# Fitting a minibinder to an ArsR-type protein

How do you cover a surface where greasy patches lie right beside charged side chains? That is the problem posed by this site on a bacterial HTH ArsR-type domain-containing protein, which spans helices, strands and loops. Hydrocarbon favors burial, while charges need water or a partner.

Target sequence: MASNVVQIIRDGEAAHALLQPIRIQILENLAEPGSASSLSPSLGIPRQQVNYHLRELEKAGFVEFVEERKRGNCIERIYRSVADSFVISPETIRGLKPDIEAMRDRSSSDYVVALGSRLIDDLAELRANSEHVPTLAVETSIRFADDASRARFAEELARAAAAIASKYHTESGSSRPYRMVWAVHPEIERRS

Starting binder, 63 residues: MSKYKRKIVKALLKELGFDESEKVFAIFRPLKEKGVFELDIFVGGESYEFLLITPNFEEIMEQ

Backbone model:
């Protein structure tokens, strides 16, 4: 178990080094300490490549050596993640804008599907346990001029939702939290 | 918000110099790489942009 919940990254080169898909996947597979040998099968790449990435992650400060273990005639090095999560600071993000933009081009239908499934499951449970389940439902349709307009809409909506929620949000011990989700997706095109 | 999301937000409030009891609102926006999110924190009348990389994707997805 990592000793830190969150590690803040303020170094642009370290942040850039971490933002490689295979290195993020390595961290995903280090919920428990592991080695190049233990990670290679699940990652689907040769042990030597995993070892290279582990050394680079160690050098950048994202994983740390734990111990050596003997496996027959071999010695393997065990690493662990230094934190449960990593957060890149606002100032450091400025140097990463092209990298972040490139990551947006096919994002989040899996997350939207997961949110929808959870919504259905939660409401089913709530309805089974109560005659009254307070909800809000809004349905509308929107047409965007282009991808850039859609991206601006998403940003504006996020800010507006945050402003409204912040106005009403309370830390009262007796208040019940409500879960709020938004989803926007293309309408299904139908043949006439 | 999930327990895991609350832990992240709490750590960021401390990093930003705010008390744990400060009124905060957080938005998690997924990027294409699993476990990577844009994270907007609204606190003290300001907004702060972070990028979250979390190996604990399943915990982000939980309630």
């Amino acid at each position: 178990m990592a000793s830190n919940v969150v590690q803040i990254i303020r170094d642009g080169e370290a942040a850039h080094a971490l933002l490689q898909p295979i290195r993020i996947q390595i961290l995903e597979n280090l919920a428990e300490p592991g080695s190049a040998s233990s990670l290679s099968p699940s990652l689907g790449i040769p042990r030597q490549q995993v070892n290279y990435h582990l050394r680079e992650l160690e050098k950048a400060g994202f994983v740390e050596f734990v111990e050596e273990r003997k496996r027959g005639n071999c010695i393997e090095r065990i690493y662990r993640s230094v934190a449960d999560s990593f957060v890149i600071s606002p100032e450091t993000i400025r140097g990463l804008k092209p990298d972040i933009e490139a990551m947006r081009d096919r994002s989040s239908s899996d997350y939207v599907v997961a949110l929808g499934s959870r919504l259905i499951d939660d409401l089913a449970e709530l309805r089974a346990n109560s005659e009254h389940v307070p909800t809000l439902a809004v349905e509308t349709s929107i047409r965007f001029a282009d991808d850039a307009s859609r991206a601006r809409f998403a940003e504006e909506l996020a800010r507006a939702a945050a402003a409204i929620a912040s106005k009403y949000h309370t830390e009262s011990g007796s208040s019940r939290p409500y879960r709020m989700v938004w989803a926007v997706h293309p309408e299904i095109e139908r043949r006439s | 918000m999930s327990k895991y999301k609350r832990k992240i937000v709490k750590a960021l409030l401390k990093e930003l110099g705010f008390d744990e009891s400060e009124k905060v609102f957080a938005i998690f926006r997924p990027l294409k790489e699993k476990g990577v999110f844009e994270l907007d924190i609204f606190v003290g009348g300001e907004s702060y942009e972070f990028l979250l990389i979390t190996p604990n994707f399943e915990e982000i997805m939980e309630q």

Every structure and outcome here comes from computation, and none has been checked by experiment. Each mutant of the binder is compared with the baseline, the best design up to that point.

## 1. Glu38→Gly

Glu38→Gly is predicted to destabilize the complex. From the binder's second strand, glutamate touches target Ile100 and forms a salt bridge with Arg104. Glycine does neither, and the bridge from binder Glu49 to target Lys97 also goes. The lost contacts probably explain the cost, and the baseline stays.

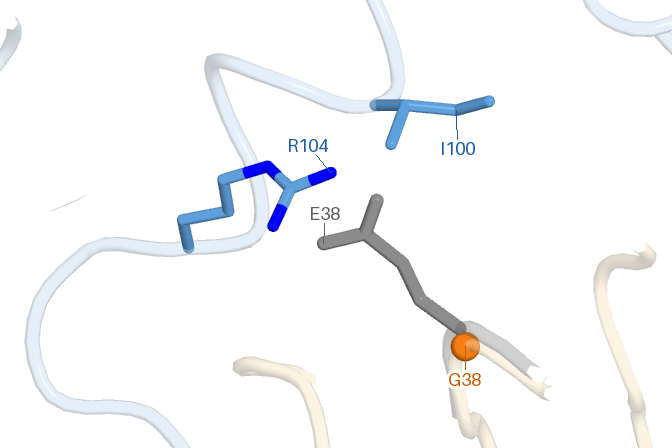
Glu38→Gly beside target Ile100 and Arg104, with the old side chain gray, the new one orange and target residues blue. Only one of the repeated predictions is pictured each time, with dashes for its possible hydrogen bonds; the text counts only contacts that most of the models share.

## 2. Leu51→Phe

The Leu51→Phe mutant is predicted to be deleterious and is dropped. Leucine, on the third strand, nestles among target Leu19, Ile88, Ile93 and Ile100. Phenylalanine keeps these and reaches Met103, but binder Ile53 loses Leu19 and Ile88, and the Glu49 bridge breaks. The ring may fit this pocket only at its neighbors' expense.

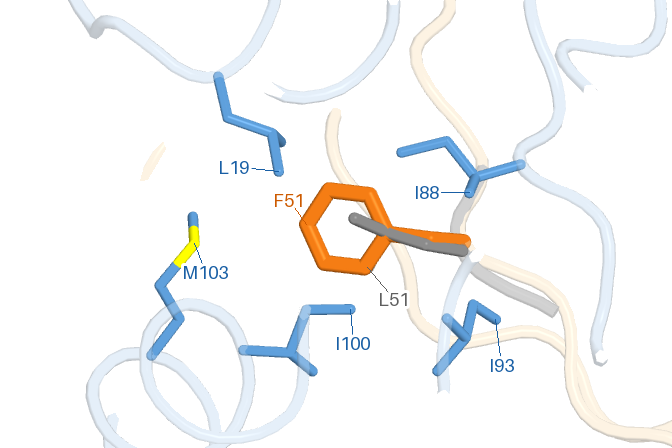
Leu51→Phe among target Leu19, Ile88, Ile93, Ile100 and Met103.

## 3. Phe42→Met

Phe42→Met is predicted to be neutral. Either side chain rests against target Ala162 from the second strand, suggesting that this nonpolar contact needs no ring. Phenylalanine stays.

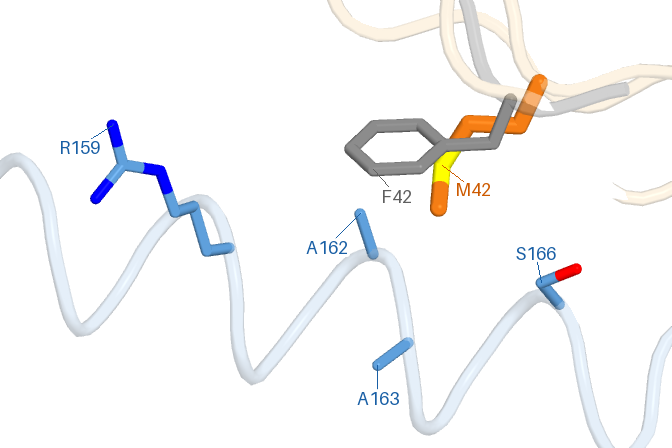
Phe42→Met near target Arg159, Ala162, Ala163 and Ser166.

## 4. Gln63→Arg

Little change is predicted for Gln63→Arg, which is not kept. The binder's last residue trades contact with target Arg118 for salt bridges to Asp122 and Glu125. Exposed ion pairs may be worth little at a chain end, and binder Ile53 and Pro55 also lose some packing.

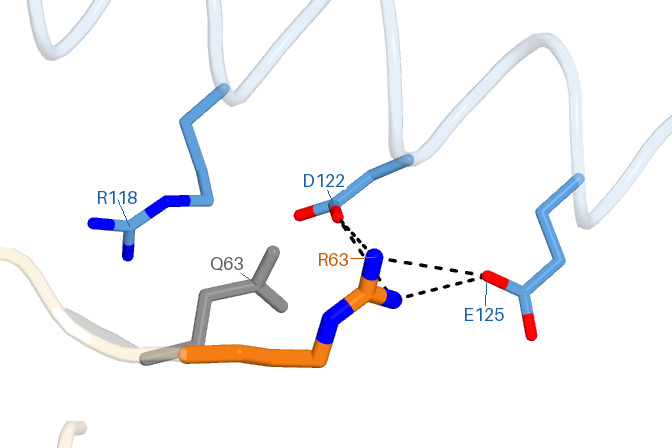
Gln63→Arg with target Arg118, Asp122 and Glu125.

## 5. Leu16→Glu

Leu16→Glu is predicted to stabilize the complex and enters the baseline. Leucine, in the first helix, has no lasting target contact. Glutamate touches target Ile8 and pairs with Arg10, while binder Glu15 gives up its own bridge to that arginine. Position 16 may be the better place for the pairing, though other contacts shift too.

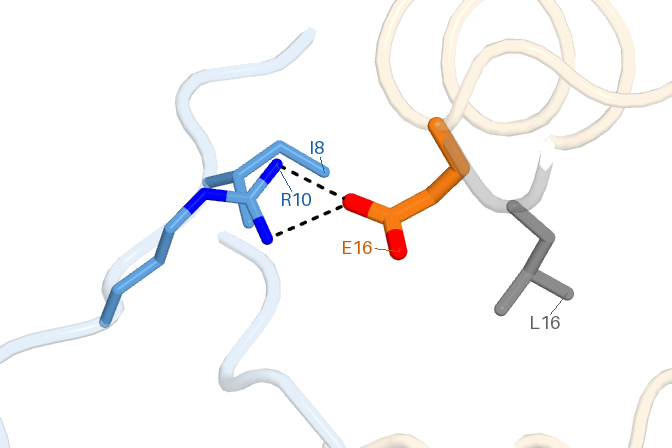
Leu16→Glu beside target Ile8 and Arg10.

## 6. Glu33→Met

Glu33→Met is predicted to be beneficial and is carried forward. In the loop between the first and second strands, glutamate touches target Pro21 and Met103. Methionine extends this to Leu19, Gln20 and Ile24. A flexible, uncharged side chain plausibly suits this largely nonpolar patch better than a carboxylate, which is costly to strip of water.

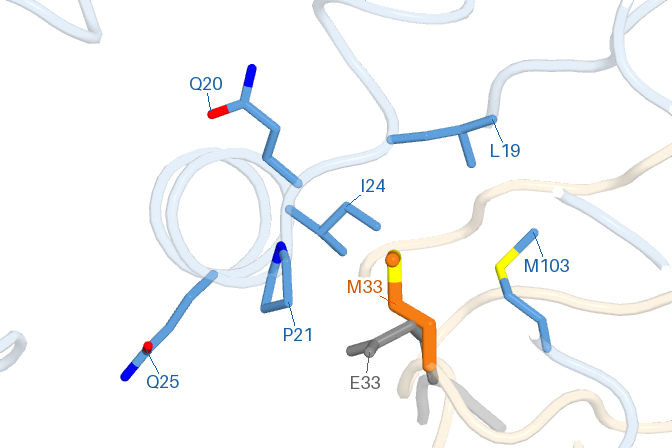
Glu33→Met with target Leu19, Gln20, Pro21, Ile24, Gln25 and Met103.

## 7. Ala11→Glu/Lys34→Arg/Tyr48→Glu/Ile53→Leu

Together, Ala11→Glu/Lys34→Arg/Tyr48→Glu/Ile53→Leu are predicted to destabilize the complex greatly, and none is kept. Arg34 gains a salt bridge to target Glu28. Leu53 loses side-chain contact with target Phe86 but keeps the backbone hydrogen bond. Glu11 sits against target Val5 and Val6, and Glu48 against Pro90. Placing charges on nonpolar surfaces could be costly, but no single mutation can be blamed.

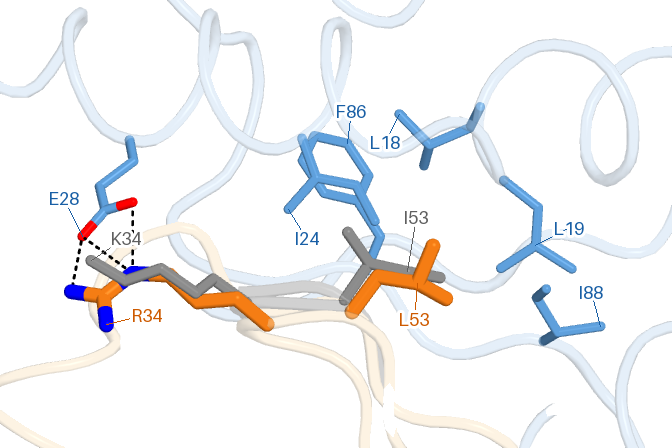
Ile53→Leu and Lys34→Arg with target Leu18, Leu19, Ile24, Glu28, Phe86 and Ile88.

## 8. Phe50→Met

Phe50→Met leaves predicted stability about the same, so the baseline stands. On the third strand, methionine retains target Val87 and Pro90 while letting go of Ser89. Covering the nonpolar residues seems to be enough.

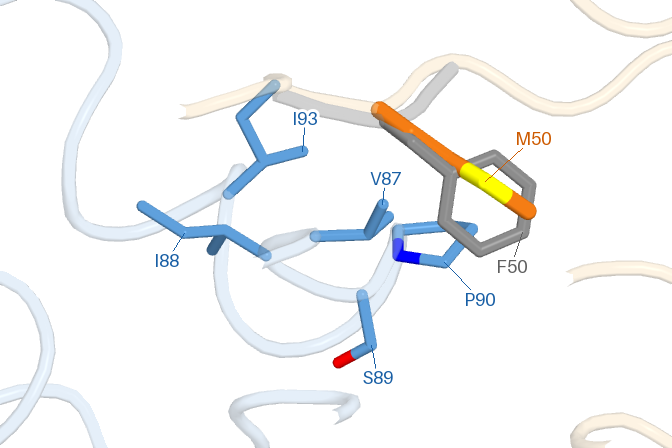
Phe50→Met along target Val87, Ile88, Ser89, Pro90 and Ile93.

## 9. Glu38→Lys

Reversing a charge with Glu38→Lys is predicted to be deleterious. Lysine bridges to target Glu155, but puts a positive charge near Arg104, glutamate's former partner. Glycine and lysine both forfeit that pairing, which suggests it matters. Glutamate stays.

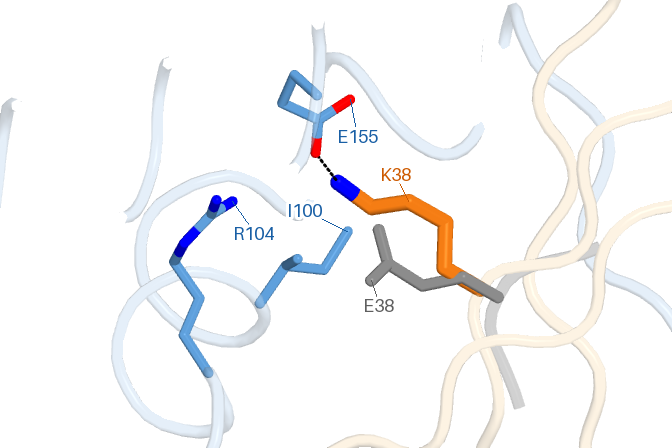
Glu38→Lys with target Ile100, Arg104 and Glu155.

## 10. Ile53→Val

The prediction for Ile53→Val is neutral, and it is not adopted here. The shorter third-strand side chain keeps target Leu18 and Ile24 but loses packing against Leu19, Phe86 and Ile88. The backbone hydrogen bond to Phe86 survives, so the extra reach appears dispensable.

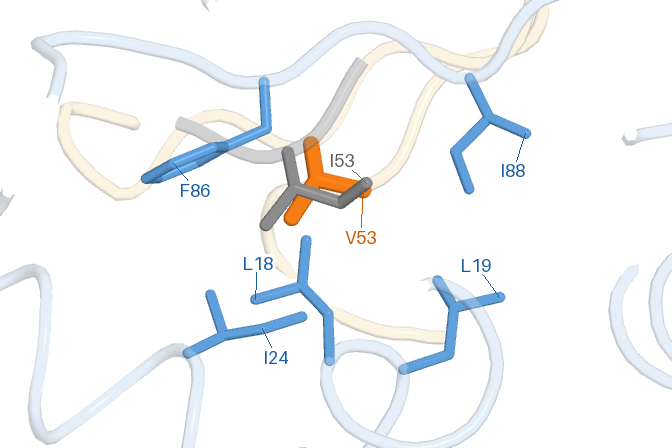
Ile53→Val among target Leu18, Leu19, Ile24, Phe86 and Ile88.

## 11. Leu51→Glu

Leu51→Glu is predicted to destabilize the complex severely and is discarded. Glutamate keeps the backbone hydrogen bond to target Ile88 and gains a bridge to Arg104, but loses Leu19 and Ile100. The bridge probably cannot repay putting a charge in a greasy pocket. Given the phenylalanine result, both size and polarity seem to count here.

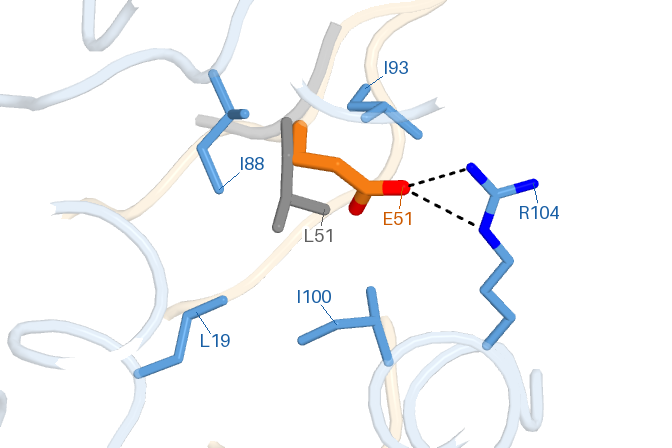
Leu51→Glu with target Leu19, Ile88, Ile93, Ile100 and Arg104.

## 12. Glu16→Leu/Met33→Glu/Gly44→Lys/Phe57→Glu

The Glu16→Leu/Met33→Glu/Gly44→Lys/Phe57→Glu mutant is predicted to be strongly deleterious, leaving the baseline intact. Position 16 loses target Arg10, which returns to binder Glu15, and position 33 holds only target Pro21. Positions 44 and 57 make no persistent target contact before or after. Undoing both earlier gains likely contributes, though the other mutations could matter too.

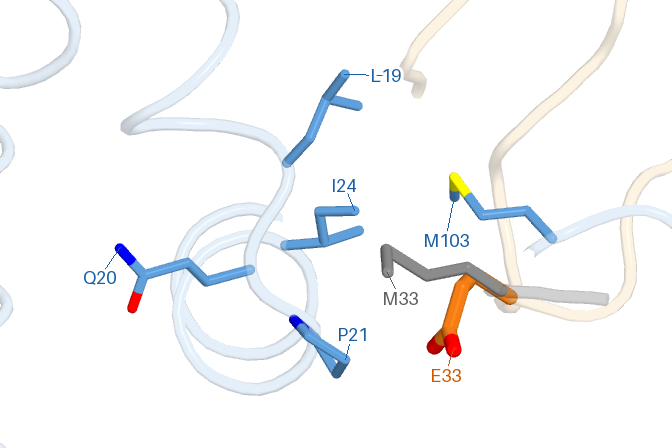
Met33→Glu with target Leu19, Gln20, Pro21, Ile24 and Met103.

## 13. Ile53→Val/Thr54→Ser/Glu58→Lys/Glu59→Arg

Ile53→Val/Thr54→Ser/Glu58→Lys/Glu59→Arg is predicted to stabilize the complex, and the whole set joins the baseline. Val53 sheds packing as before, while Ser54 preserves the hydrogen bond to target Ser85. In the second helix, position 58 remains out of contact, but Arg59 forms a salt bridge with target Asp84 that glutamate could not. Binder Arg29 also pairs with target Glu155. The Asp84 bridge is a plausible contributor, but only Val53 has been tried alone, with a neutral result.

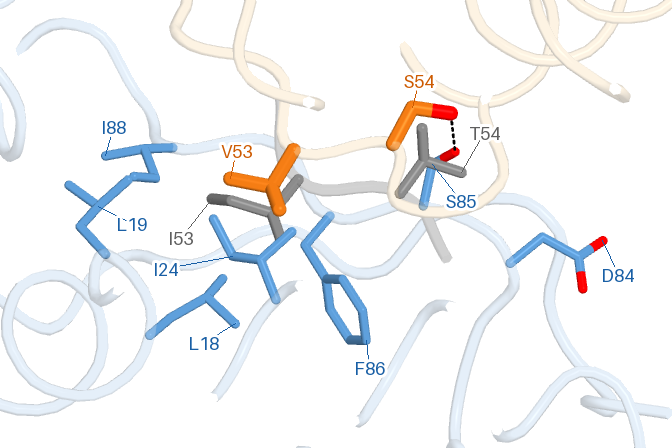
Ile53→Val and Thr54→Ser with target Leu18, Leu19, Ile24, Asp84, Ser85, Phe86 and Ile88.

## 14. Gln63→Asn

Gln63→Asn is predicted to be neutral, and glutamine remains. Both amides hydrogen-bond to target Arg118, with asparagine also lying against it. As with arginine, the terminus seems tolerant.

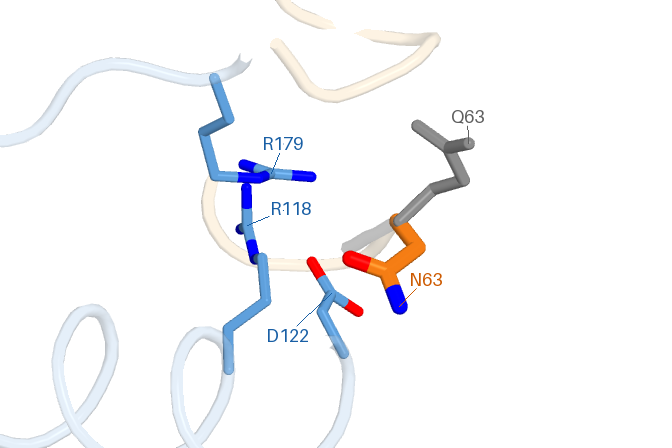
Gln63→Asn near target Arg118, Asp122 and Arg179.

## 15. Glu16→Gln/Phe37→Ala/Leu52→Ala/Glu62→Met

A large destabilization is predicted for Glu16→Gln/Phe37→Ala/Leu52→Ala/Glu62→Met, so it is set aside. Gln16 loses the bridge to target Arg10, and Ala37, on the second strand, no longer reaches target Tyr111. Positions 52 and 62 only graze the target either way. Losing an ion pair and aromatic packing may explain the drop, and trimming Leu52 could loosen the binder's own fold, but these effects cannot be separated.

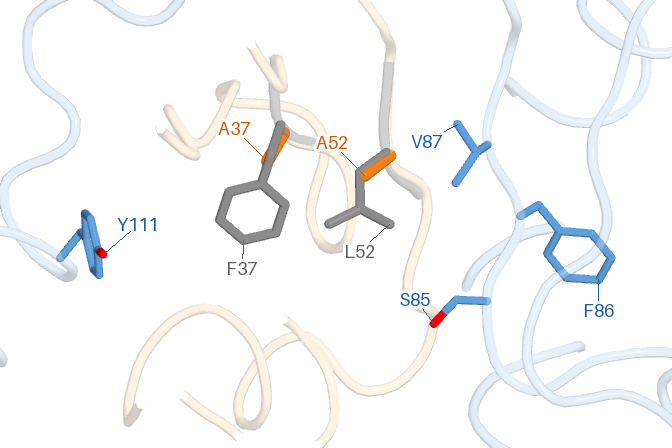
Leu52→Ala and Phe37→Ala with target Ser85, Phe86, Val87 and Tyr111.

## 16. Phe50→Met

On the updated baseline, Phe50→Met is again predicted to be neutral. Methionine once more keeps target Val87 and Pro90 without Ser89, supporting the idea that a ring is optional. Phenylalanine is retained.

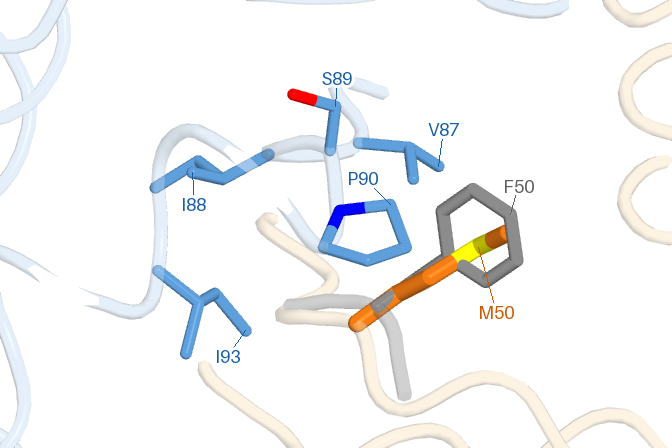
Phe50→Met beside target Val87, Ile88, Ser89, Pro90 and Ile93.

## 17. Ser21→Asp

Ser21→Asp has essentially no predicted effect and is not kept. Neither residue makes a stable target contact from this loop, so the added charge presumably just meets water.

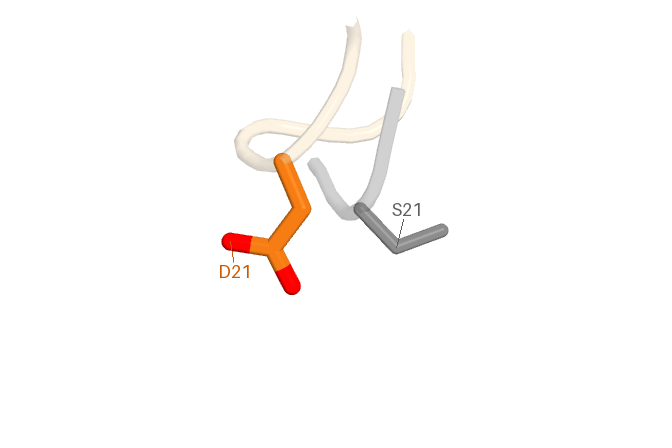
Ser21→Asp, with no target residue near enough to draw.

## What the predictions favor

The best design is mutant 13, carrying Leu16→Glu/Glu33→Met/Ile53→Val/Thr54→Ser/Glu58→Lys/Glu59→Arg. It is predicted to form a far more stable complex than the starting binder, and its interface is modelled with confidence.

Final sequence: MSKYKRKIVKALLKEEGFDESEKVFAIFRPLKMKGVFELDIFVGGESYEFLLVSPNFKRIMEQ

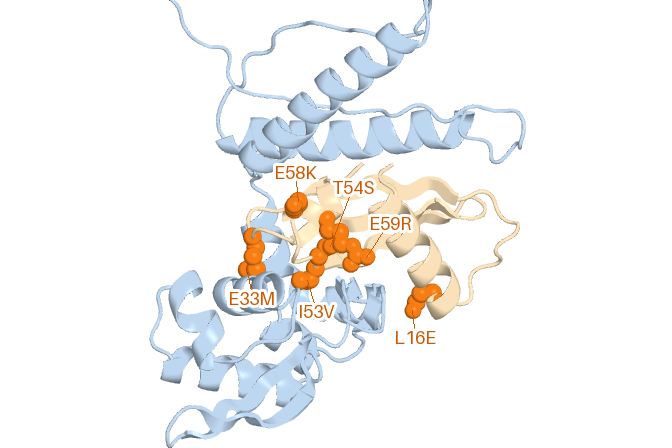
The final complex, with the target pale blue, the binder pale orange and side chains that differ from the start as orange spheres.

The predictions favor a nonpolar center, where binder positions 51 and 53 make backbone hydrogen bonds to target Ile88 and Phe86. Leucine suits the pocket at 51, isoleucine or valine works at 53, and methionine at 33 covers the patch around target Pro21 and Ile24. Phenylalanine or methionine serves at 42 and 50.

Around that center, they favor glutamate at binder positions 16 and 38, facing target Arg10 and Arg104. Arg59 opposite target Asp84 and Phe37 against target Tyr111 look useful, although the evidence comes only from combined mutations. Positions 21 and 63 tolerate the substitutions tried.

The changes to avoid are a ring or an acid at 51, an acid at 33, and removing or reversing the charge at 38. A new salt bridge does not by itself promise a predicted gain, especially when it costs nonpolar packing.